# Paired mutations in a minibinder for adenosylcobinamide kinase

The target is adenosylcobinamide kinase from Priestia.

Target sequence: MLIFLTGGVRSGKSTYAEALVERLLNKEAVYIATSKKTDAEMKERIKAHKLARKEGRVPWRTLEQQQGMSTLFPSLKETDVVLLDCATNWLANELFTPPSYNWPSNWEWIVANMVDEVKALHKKVRHLIVVSNEIFQGGYEEGVTANYMKALGRFHVEVVKRADVAGEIVGGIPRLKKGQVHL

Starting binder sequence: MAFGEEVIEALERVRDRYRRRARRASGRRRRRLQIQVRYLEVAIDVAREELAEEGDNVDLADAILAFLGMMPFSLDEEVLEELRREIDELKRRR

Here is the predicted structure of the unmutated complex.
């Protein structure tokens, strides 16, 4: 299955996605962490996954990958249940590596390539769960914010179109808008 | 009129409604309405770019509705249901 989950900061979206991975688990769970290494929340989540593996509770394997998800394909198996956390950081990394204040003129190709990589990941593995943050970035350079919202929105619509299940997590509670899945 | 064009017009009517509400609002409510207008603008831009592609315009319309309902400041449920009913009617006329 391809499952797409959104939510705001502290919505419980990553925790819900982890529980869904455990329910769907076959042999290994794979956590793809897209944040930079200085991200404290990502570090705590990776630490919890490593502990769960060490204690024999959940066979998590971590792949730290900020962009270029196709490079992970040799590391993935058809039995893997994969959690990609998160698409918002992944998009920012694809658009702004190396860092720039200029909006990339090729942003449409970048988004299309990311959609193609989601499709290929889905074909490669047993289940793919993609988590994404909602963006409400008003209050600074409107042109940059508007362009980023456009790119992220395009990615979201294209993934939802292909997903078996899509919804928002609010306060740990799923609000599914496409398909069904239960914990 | 083609299905995709009718979907775009339905989205534009809702966007214009939210733009009018935003102009009459202030403070936190105005900001929330402006964010909702931006999401509708994304939906319209996606719909316009895919009009030249023949095929699954029905799948695109459903994906756009799901997207608009997946936001923390999602559209009012009544408005989402209006859009759903309108799109369902357009599907039946195909």

Nothing here is measured in a laboratory: the structures are computed, and each effect is called from how a structure prediction model scores the interface.

## Arg38His and Val46Glu

With Arg38His and Val46Glu, the binder is predicted to bind the target far less avidly than the starting design, which remains the current lead. Both positions lie on the binder's second helix, where Arg38 rests against target Met149 and Val46 against target Arg154. The model finds no reliable placement for the mutant, so its new contacts cannot be read. Glu46 is opposite in charge to Arg154, but it may give up nonpolar packing that Val46 provides. The two mutations are not separated.

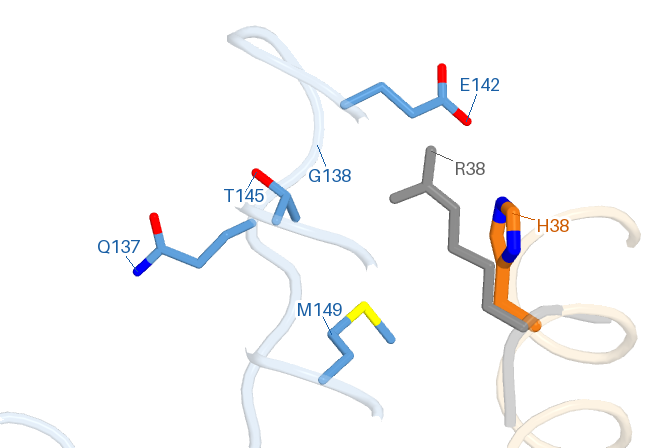
Arg38His, laid onto the earlier design's pose, with target residues Gln137, Glu142, Thr145 and Met149; old side chain gray, new one orange, target residues blue. Each close-up shows one of several predicted models, with close polar atoms joined by dashes; only those that persist from model to model count as bonds in the text.

## Glu49Gln and Phe73Met

The mutant carrying Glu49Gln and Phe73Met is predicted to bind about as strongly as the current lead, which is kept. On helix 2, Glu49 forms a salt bridge with target Arg154 and sits near target Glu108, a charge of the same sign. Gln49 replaces the salt bridge with a hydrogen bond to Arg154; being polar but neutral, it probably keeps part of the attraction while easing the repulsion. In a loop, Phe73 has no lasting contact, and Met73 only grazes target Phe136. Elsewhere, binder Ala66 comes to rest against target Lys177.

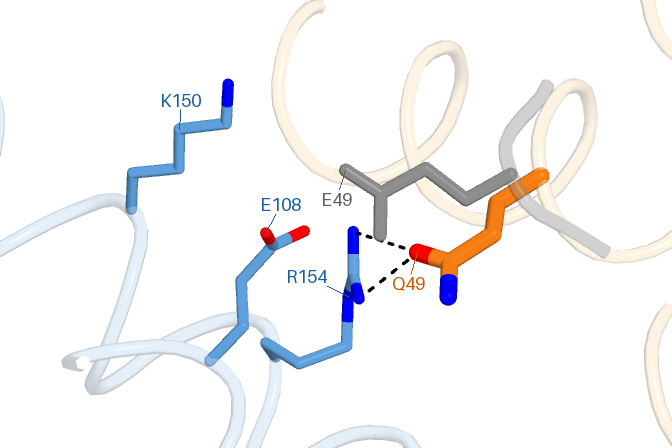
Glu49Gln, with target residues Glu108, Lys150 and Arg154.

## Arg31Leu and Phe67Tyr

Here Arg31Leu and Phe67Tyr are predicted to lower binding, and the current lead stands. Arg31, on helix 2, makes only a light contact with target Gly139, which Leu31 loses. Phe67, on helix 3, lies against target Gly153, His156 and Val157, and Tyr67 keeps all three neighbors. The added hydroxyl may suit this spot less well than a purely nonpolar ring. Tyr39 of the binder also loses its contact with target Met149, so the drop cannot be pinned on one mutation.

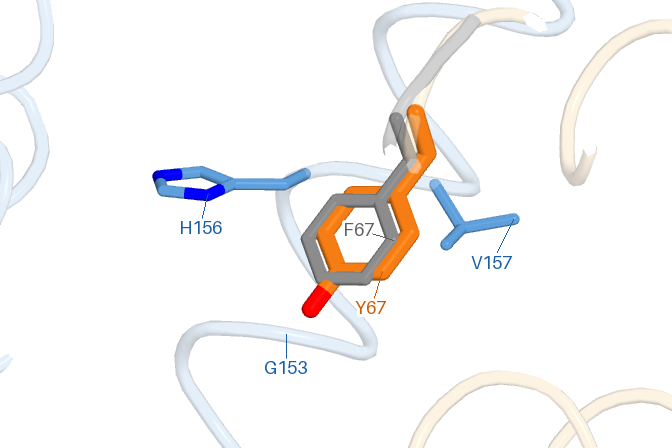
Phe67Tyr, with target residues Gly153, His156 and Val157.

## Ala63Met and Pro72Asp

With Ala63Met and Pro72Asp, the binder is expected to bind the target far less avidly, and the current lead is unchanged. Ala63, on helix 3, contacts target Val160 and Lys161; Pro72, in a loop, covers part of target Glu134. Neither new contact can be described, because the predicted placement is unreliable. One possible reason is that Asp72 puts a charge where a compact nonpolar side chain had packed. The larger Met63 may contribute too, and the pair does not tell them apart.

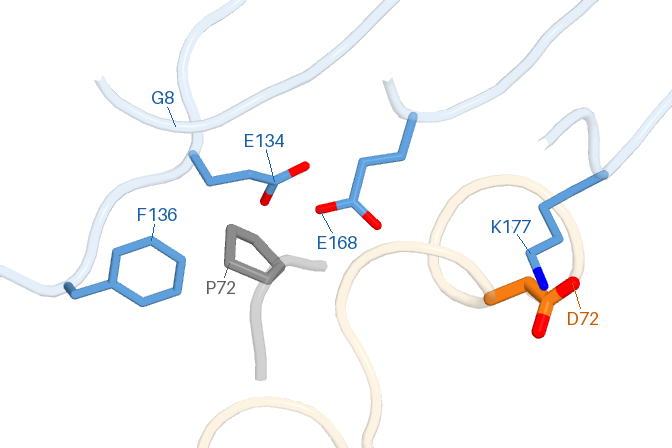
Pro72Asp, laid onto the earlier design's pose, with target residues Gly8, Glu134, Phe136, Glu168 and Lys177.

## Arg31Asp and Pro72Lys

The mutant carrying Arg31Asp and Pro72Lys is predicted to bind far more weakly than the current lead, which is retained. Arg31 starts with only its light contact to target Gly139, while Pro72 packs against target Glu134. Again the model gives no trustworthy pose. Lys72 is opposite in charge to Glu134, so attraction alone does not appear to rescue this position; the loss of proline's nonpolar contact may matter more. Arg31Asp could also share the blame.

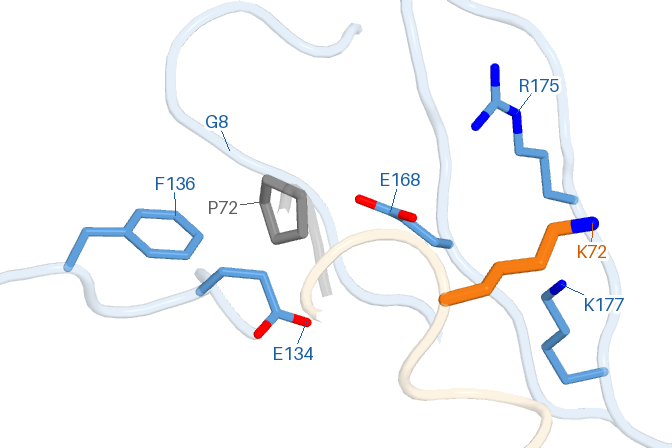
Pro72Lys, laid onto the earlier design's pose, with target residues Gly8, Glu134, Phe136, Glu168, Arg175 and Lys177.

## Val46Tyr and Asp59Asn

Here Val46Tyr and Asp59Asn are predicted to lower binding, so neither is carried forward. On helix 2, Tyr46 keeps the contact with target Arg154, adds Val157 and Glu158, and forms a hydrogen bond to Glu158. On helix 3, Asp59 contacts target Lys161, but Asn59 has no lasting contact. Removing a negative charge beside a lysine may outweigh the additions at position 46, though the two effects are not isolated.

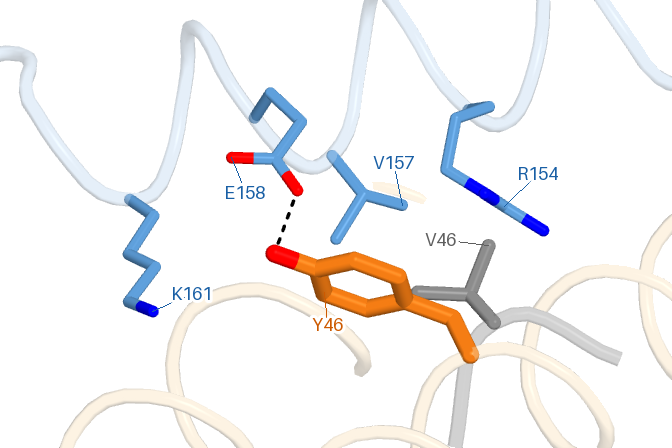
Val46Tyr, with target residues Arg154, Val157, Glu158 and Lys161.

## Ala63Asp and Glu89Arg

With Ala63Asp and Glu89Arg, the binder is predicted to bind the target far more avidly; both mutations are carried forward in a new lead. Asp63, on helix 3, still contacts target Lys161, gives up Val160 and gains a salt bridge with Lys178. An acidic side chain plausibly suits this lysine-bearing surface. Residue 89, on helix 4, has no lasting target contact before or after, so its part is unclear. The pose also shifts: binder Ile35, Leu60 and Ala66 newly meet target Met149, Lys161 and Lys177 respectively, while Met70 leaves Lys177 and Glu50 moves away from Glu158.

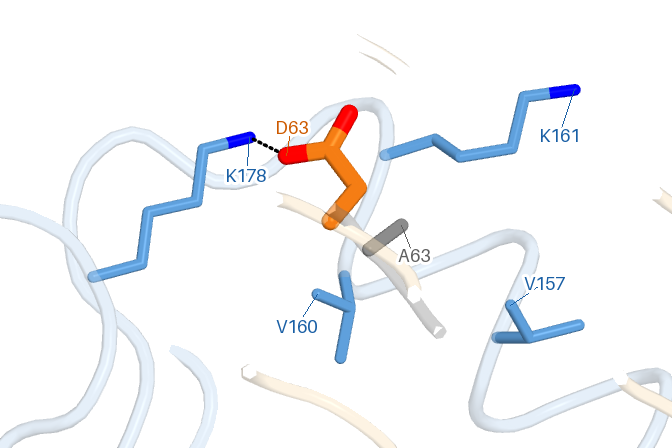
Ala63Asp, with target residues Val157, Val160, Lys161 and Lys178.

## Val42Tyr and Glu49Asp

The mutant carrying Val42Tyr and Glu49Asp is predicted to bind far more weakly than the current lead, which stays in place. Val42, on helix 2, lies against target Lys150, Gly153 and Arg154. Tyr42 keeps the first two and its side chain hydrogen-bonds to the backbone of Lys150, but it loses Arg154. Asp49 retains the salt bridge that Glu49 makes with Arg154. The extra bulk at position 42 may fit poorly, although the shorter acid at 49 is not excluded as a cause.

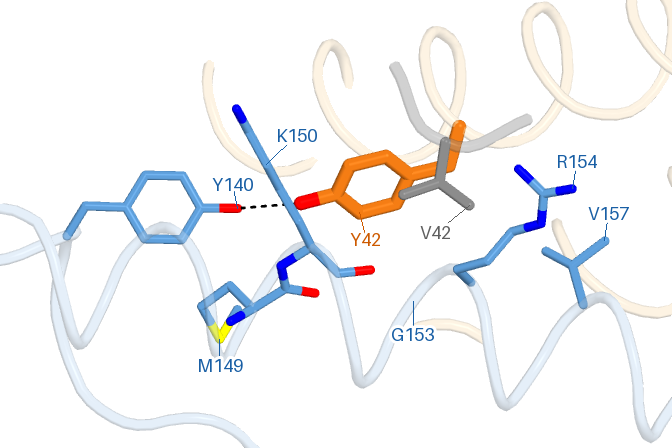
Val42Tyr, with target residues Tyr140, Met149, Lys150, Gly153, Arg154 and Val157.

## Glu49Tyr and Met71Asn

Here Glu49Tyr and Met71Asn are predicted to keep binding about steady, and the current lead is not replaced. Tyr49 exchanges the salt bridge with target Arg154 for packing against the same residue, perhaps letting aromatic surface stand in for charge. In the loop, Met71 contacts target His156, whereas Asn71 only brushes Glu134 and Glu168. The pose shifts as well. Val42 trades target Gly153 for Met149, Val46 gains Gly153 and Glu50 gains Val157, while Ile35 loses Met149 and Pro72 loses Glu134.

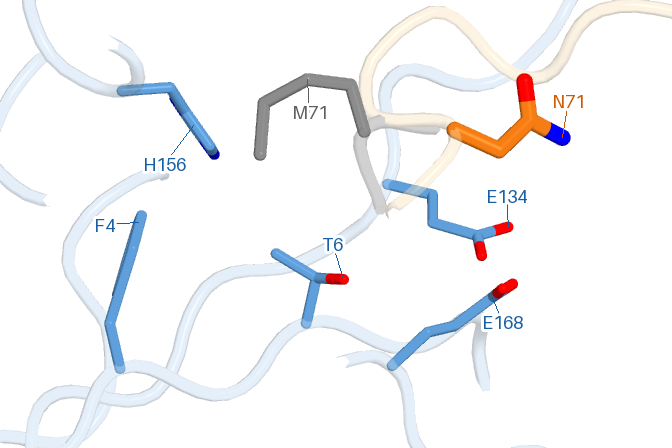
Met71Asn, with target residues Phe4, Thr6, Glu134, His156 and Glu168.

## Arg28Lys and Glu41Lys

With Arg28Lys and Glu41Lys, the binder is expected to bind the target far less avidly, leaving the current lead as it was. Both residues sit on helix 2 and make light contacts: Arg28 with target Gly138, Gly139 and Tyr140, and Glu41 with target Lys150. No dependable pose emerges for the mutant. Lys41 would place a positive charge near another one, a likely source of repulsion, but the result belongs to the pair.

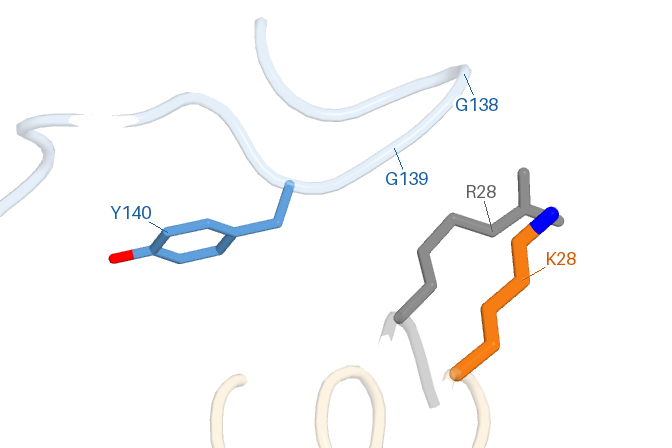
Arg28Lys, laid onto the earlier design's pose, with target residues Gly138, Gly139 and Tyr140.

## Arg38Met and Ala66Asp

The mutant carrying Arg38Met and Ala66Asp is predicted to bind more weakly than the current lead, which is kept. Arg38 contacts target Ala146 and Met149; Met38 holds on to Met149 and exchanges Ala146 for Lys150. On helix 3, Asp66 still lies against target Lys177, as Ala66 does. These contacts do not explain the loss: the nonpolar side chain keeps a nonpolar neighbor, and the acid faces a lysine.

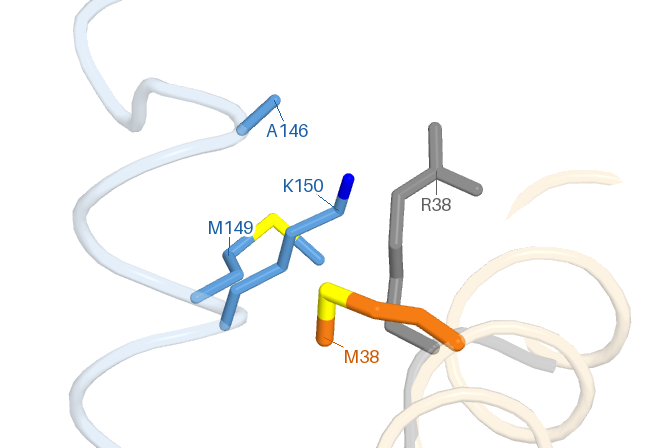
Arg38Met, with target residues Ala146, Met149 and Lys150.

## Tyr39Ala and Glu77Asp

Here Tyr39Ala and Glu77Asp are predicted to lower binding greatly, and neither enters the current lead. Tyr39, on helix 2, packs against target Met149 and Gly153. Glu77, on helix 4, forms salt bridges with target Arg175 and Lys177. The mutant has no reliable predicted placement. Asp77 keeps the negative charge but is shorter, so it may reach its partners less well. Whether this or the loss of the Tyr39 side chain matters more remains open.

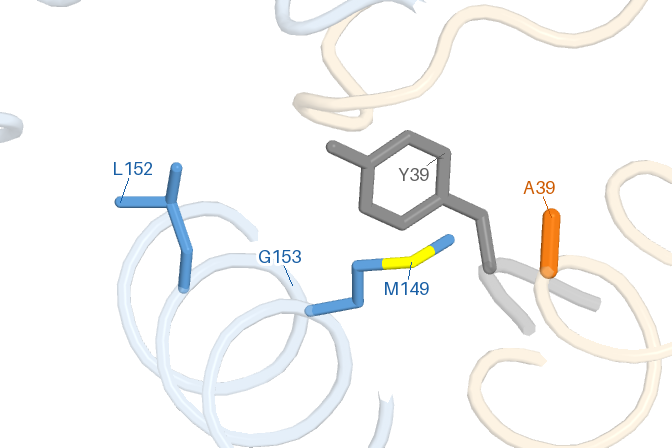
Tyr39Ala, with target residues Met149, Leu152 and Gly153.

## Arg38Tyr and Asp88Glu

With Arg38Tyr and Asp88Glu, the binder is predicted to bind the target more avidly, and both mutations pass into a new lead. Tyr38 keeps the contacts with target Ala146 and Met149 and adds Lys150. Its neutral aromatic ring probably suits this surface better than arginine's positive charge beside a lysine. Binder Glu41 also gains a salt bridge with Lys150. Residue 88, on helix 4, has no lasting target contact in either version, so its contribution is unknown.

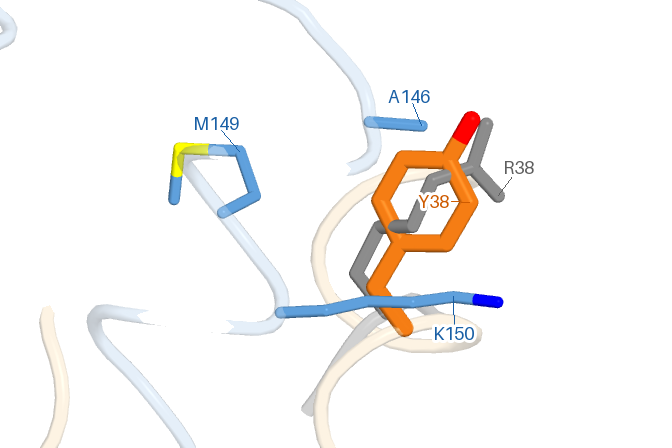
Arg38Tyr, with target residues Ala146, Met149 and Lys150.

## Arg28Lys and Glu50Asp

The mutant carrying Arg28Lys and Glu50Asp is predicted to bind about as strongly as the current lead, which does not change. In this lead Arg28 has no lasting target contact, and Lys28 has none either. Glu50, on helix 2, forms a salt bridge with target Lys161 that the shorter Asp50 loses. That bridge may therefore add little to the predicted binding.

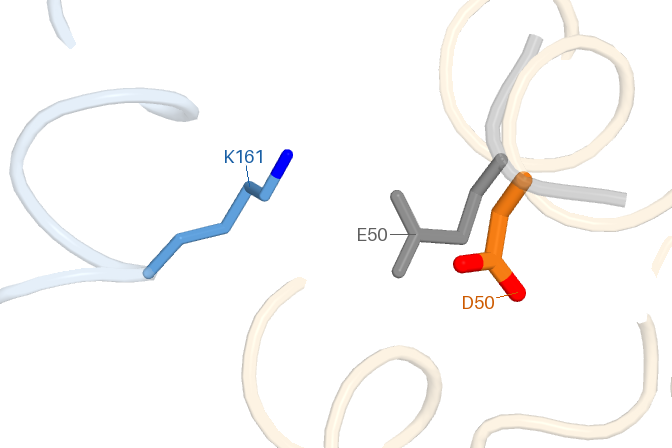
Glu50Asp, with target residue Lys161.

## Tyr38Trp and Val42Trp

Here Tyr38Trp and Val42Trp are predicted to lower binding greatly, so the current lead holds. Trp38 abandons target Ala146, Met149 and Lys150 for Tyr140. Trp42 keeps Lys150, adds Met149 and Gly153, and loses Arg154. Val46 gains target Val157, but Tyr39 loses Gly153 and Glu41 loses its salt bridge with Lys150. Two large side chains on the same helix face may be more than this surface accommodates; their separate effects are unknown.

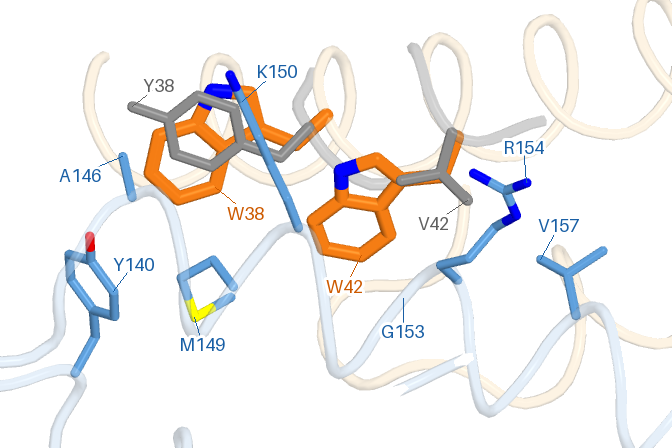
Val42Trp and Tyr38Trp, with target residues Tyr140, Ala146, Met149, Lys150, Gly153, Arg154 and Val157.

## Tyr39Gly and Ala47Leu

With Tyr39Gly and Ala47Leu, the binder is predicted to bind the target more avidly, and both mutations join a new lead. Gly39 gives up the contacts of Tyr39 with target Met149 and Gly153, and residue 47, also on helix 2, touches nothing lastingly before or after. Val46 gains Val157 and Met70 gains Lys177. A backbone hydrogen bond to Thr6 passes from Met70 to Met71, which leaves His156, and Glu41 loses its salt bridge with Lys150. This mixed exchange does not clearly explain the gain.

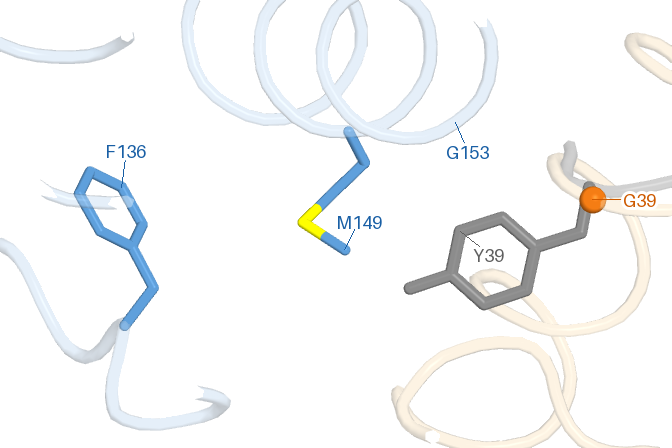
Tyr39Gly, with target residues Phe136, Met149 and Gly153.

## Val46Ala and Phe67Leu

The mutant carrying Val46Ala and Phe67Leu is predicted to bind far more weakly than the current lead, which is retained. Ala46 keeps target Arg154 but loses Val157. Leu67 keeps Val157 and gains Val160, but loses Gly153 and His156. Smaller or non-aromatic side chains probably cover this patch less fully. Asp63 also leaves Lys161, and Met71 loses Gly7 and its hydrogen bond to Thr6. New links from Glu41 to Lys150, and from the backbones of Met70 and Pro72 to His156 and Ile135, do not make up the difference.

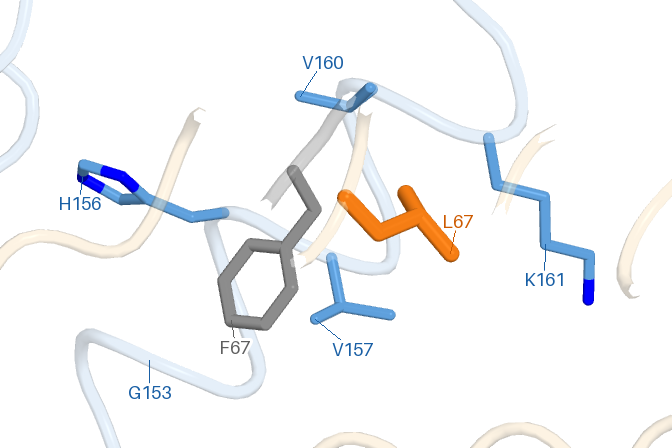
Phe67Leu, with target residues Gly153, His156, Val157, Val160 and Lys161.

## Final design

The best design overall carries Arg38Tyr, Tyr39Gly, Ala47Leu, Ala63Asp, Asp88Glu and Glu89Arg. It is predicted to bind far more strongly than the starting design, through an interface the model places with confidence.

Final binder sequence: MAFGEEVIEALERVRDRYRRRARRASGRRRRRLQIQVYGLEVAIDVLREELAEEGDNVDLADDILAFLGMMPFSLDEEVLEELRREIERLKRRR

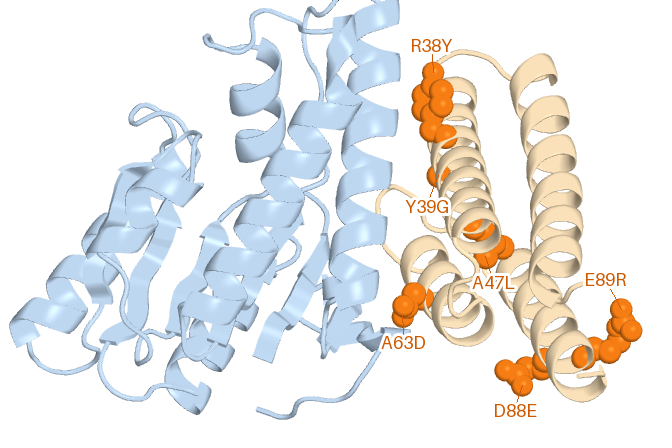
The whole final complex, target pale blue and binder pale orange, with the side chains that differ from the start as orange spheres.

## What this target wants from a binder

The predictions favor a nonpolar core edged with acidic side chains. At position 67, Phe is favored over Tyr and Leu, against target Gly153, His156 and Val157. At 42 and 46, Val is the best choice tried: Tyr or Trp at 42, and Glu, Tyr or Ala at 46, all appear in weaker mutants. At 38, Tyr is favored beside Ala146, Met149 and Lys150, while His, Met and Trp accompany losses. Because these mutations came in pairs, each preference is provisional.

Around the lysines, acidity is the better bet. Asp63 faces Lys161 and Lys178 in the most improved step, and Lys at 41, near Lys150, is best avoided. Position 49 is more tolerant: Glu, Gln and Tyr all engage Arg154 with similar predicted binding. Pro72 is best kept, since both charged replacements accompany large losses. Position 39 needs no large side chain, as Gly is accepted there alongside Ala47Leu, although Ala fails alongside Glu77Asp. The roles of residues 47, 88 and 89, which never touch the target lastingly, remain unresolved.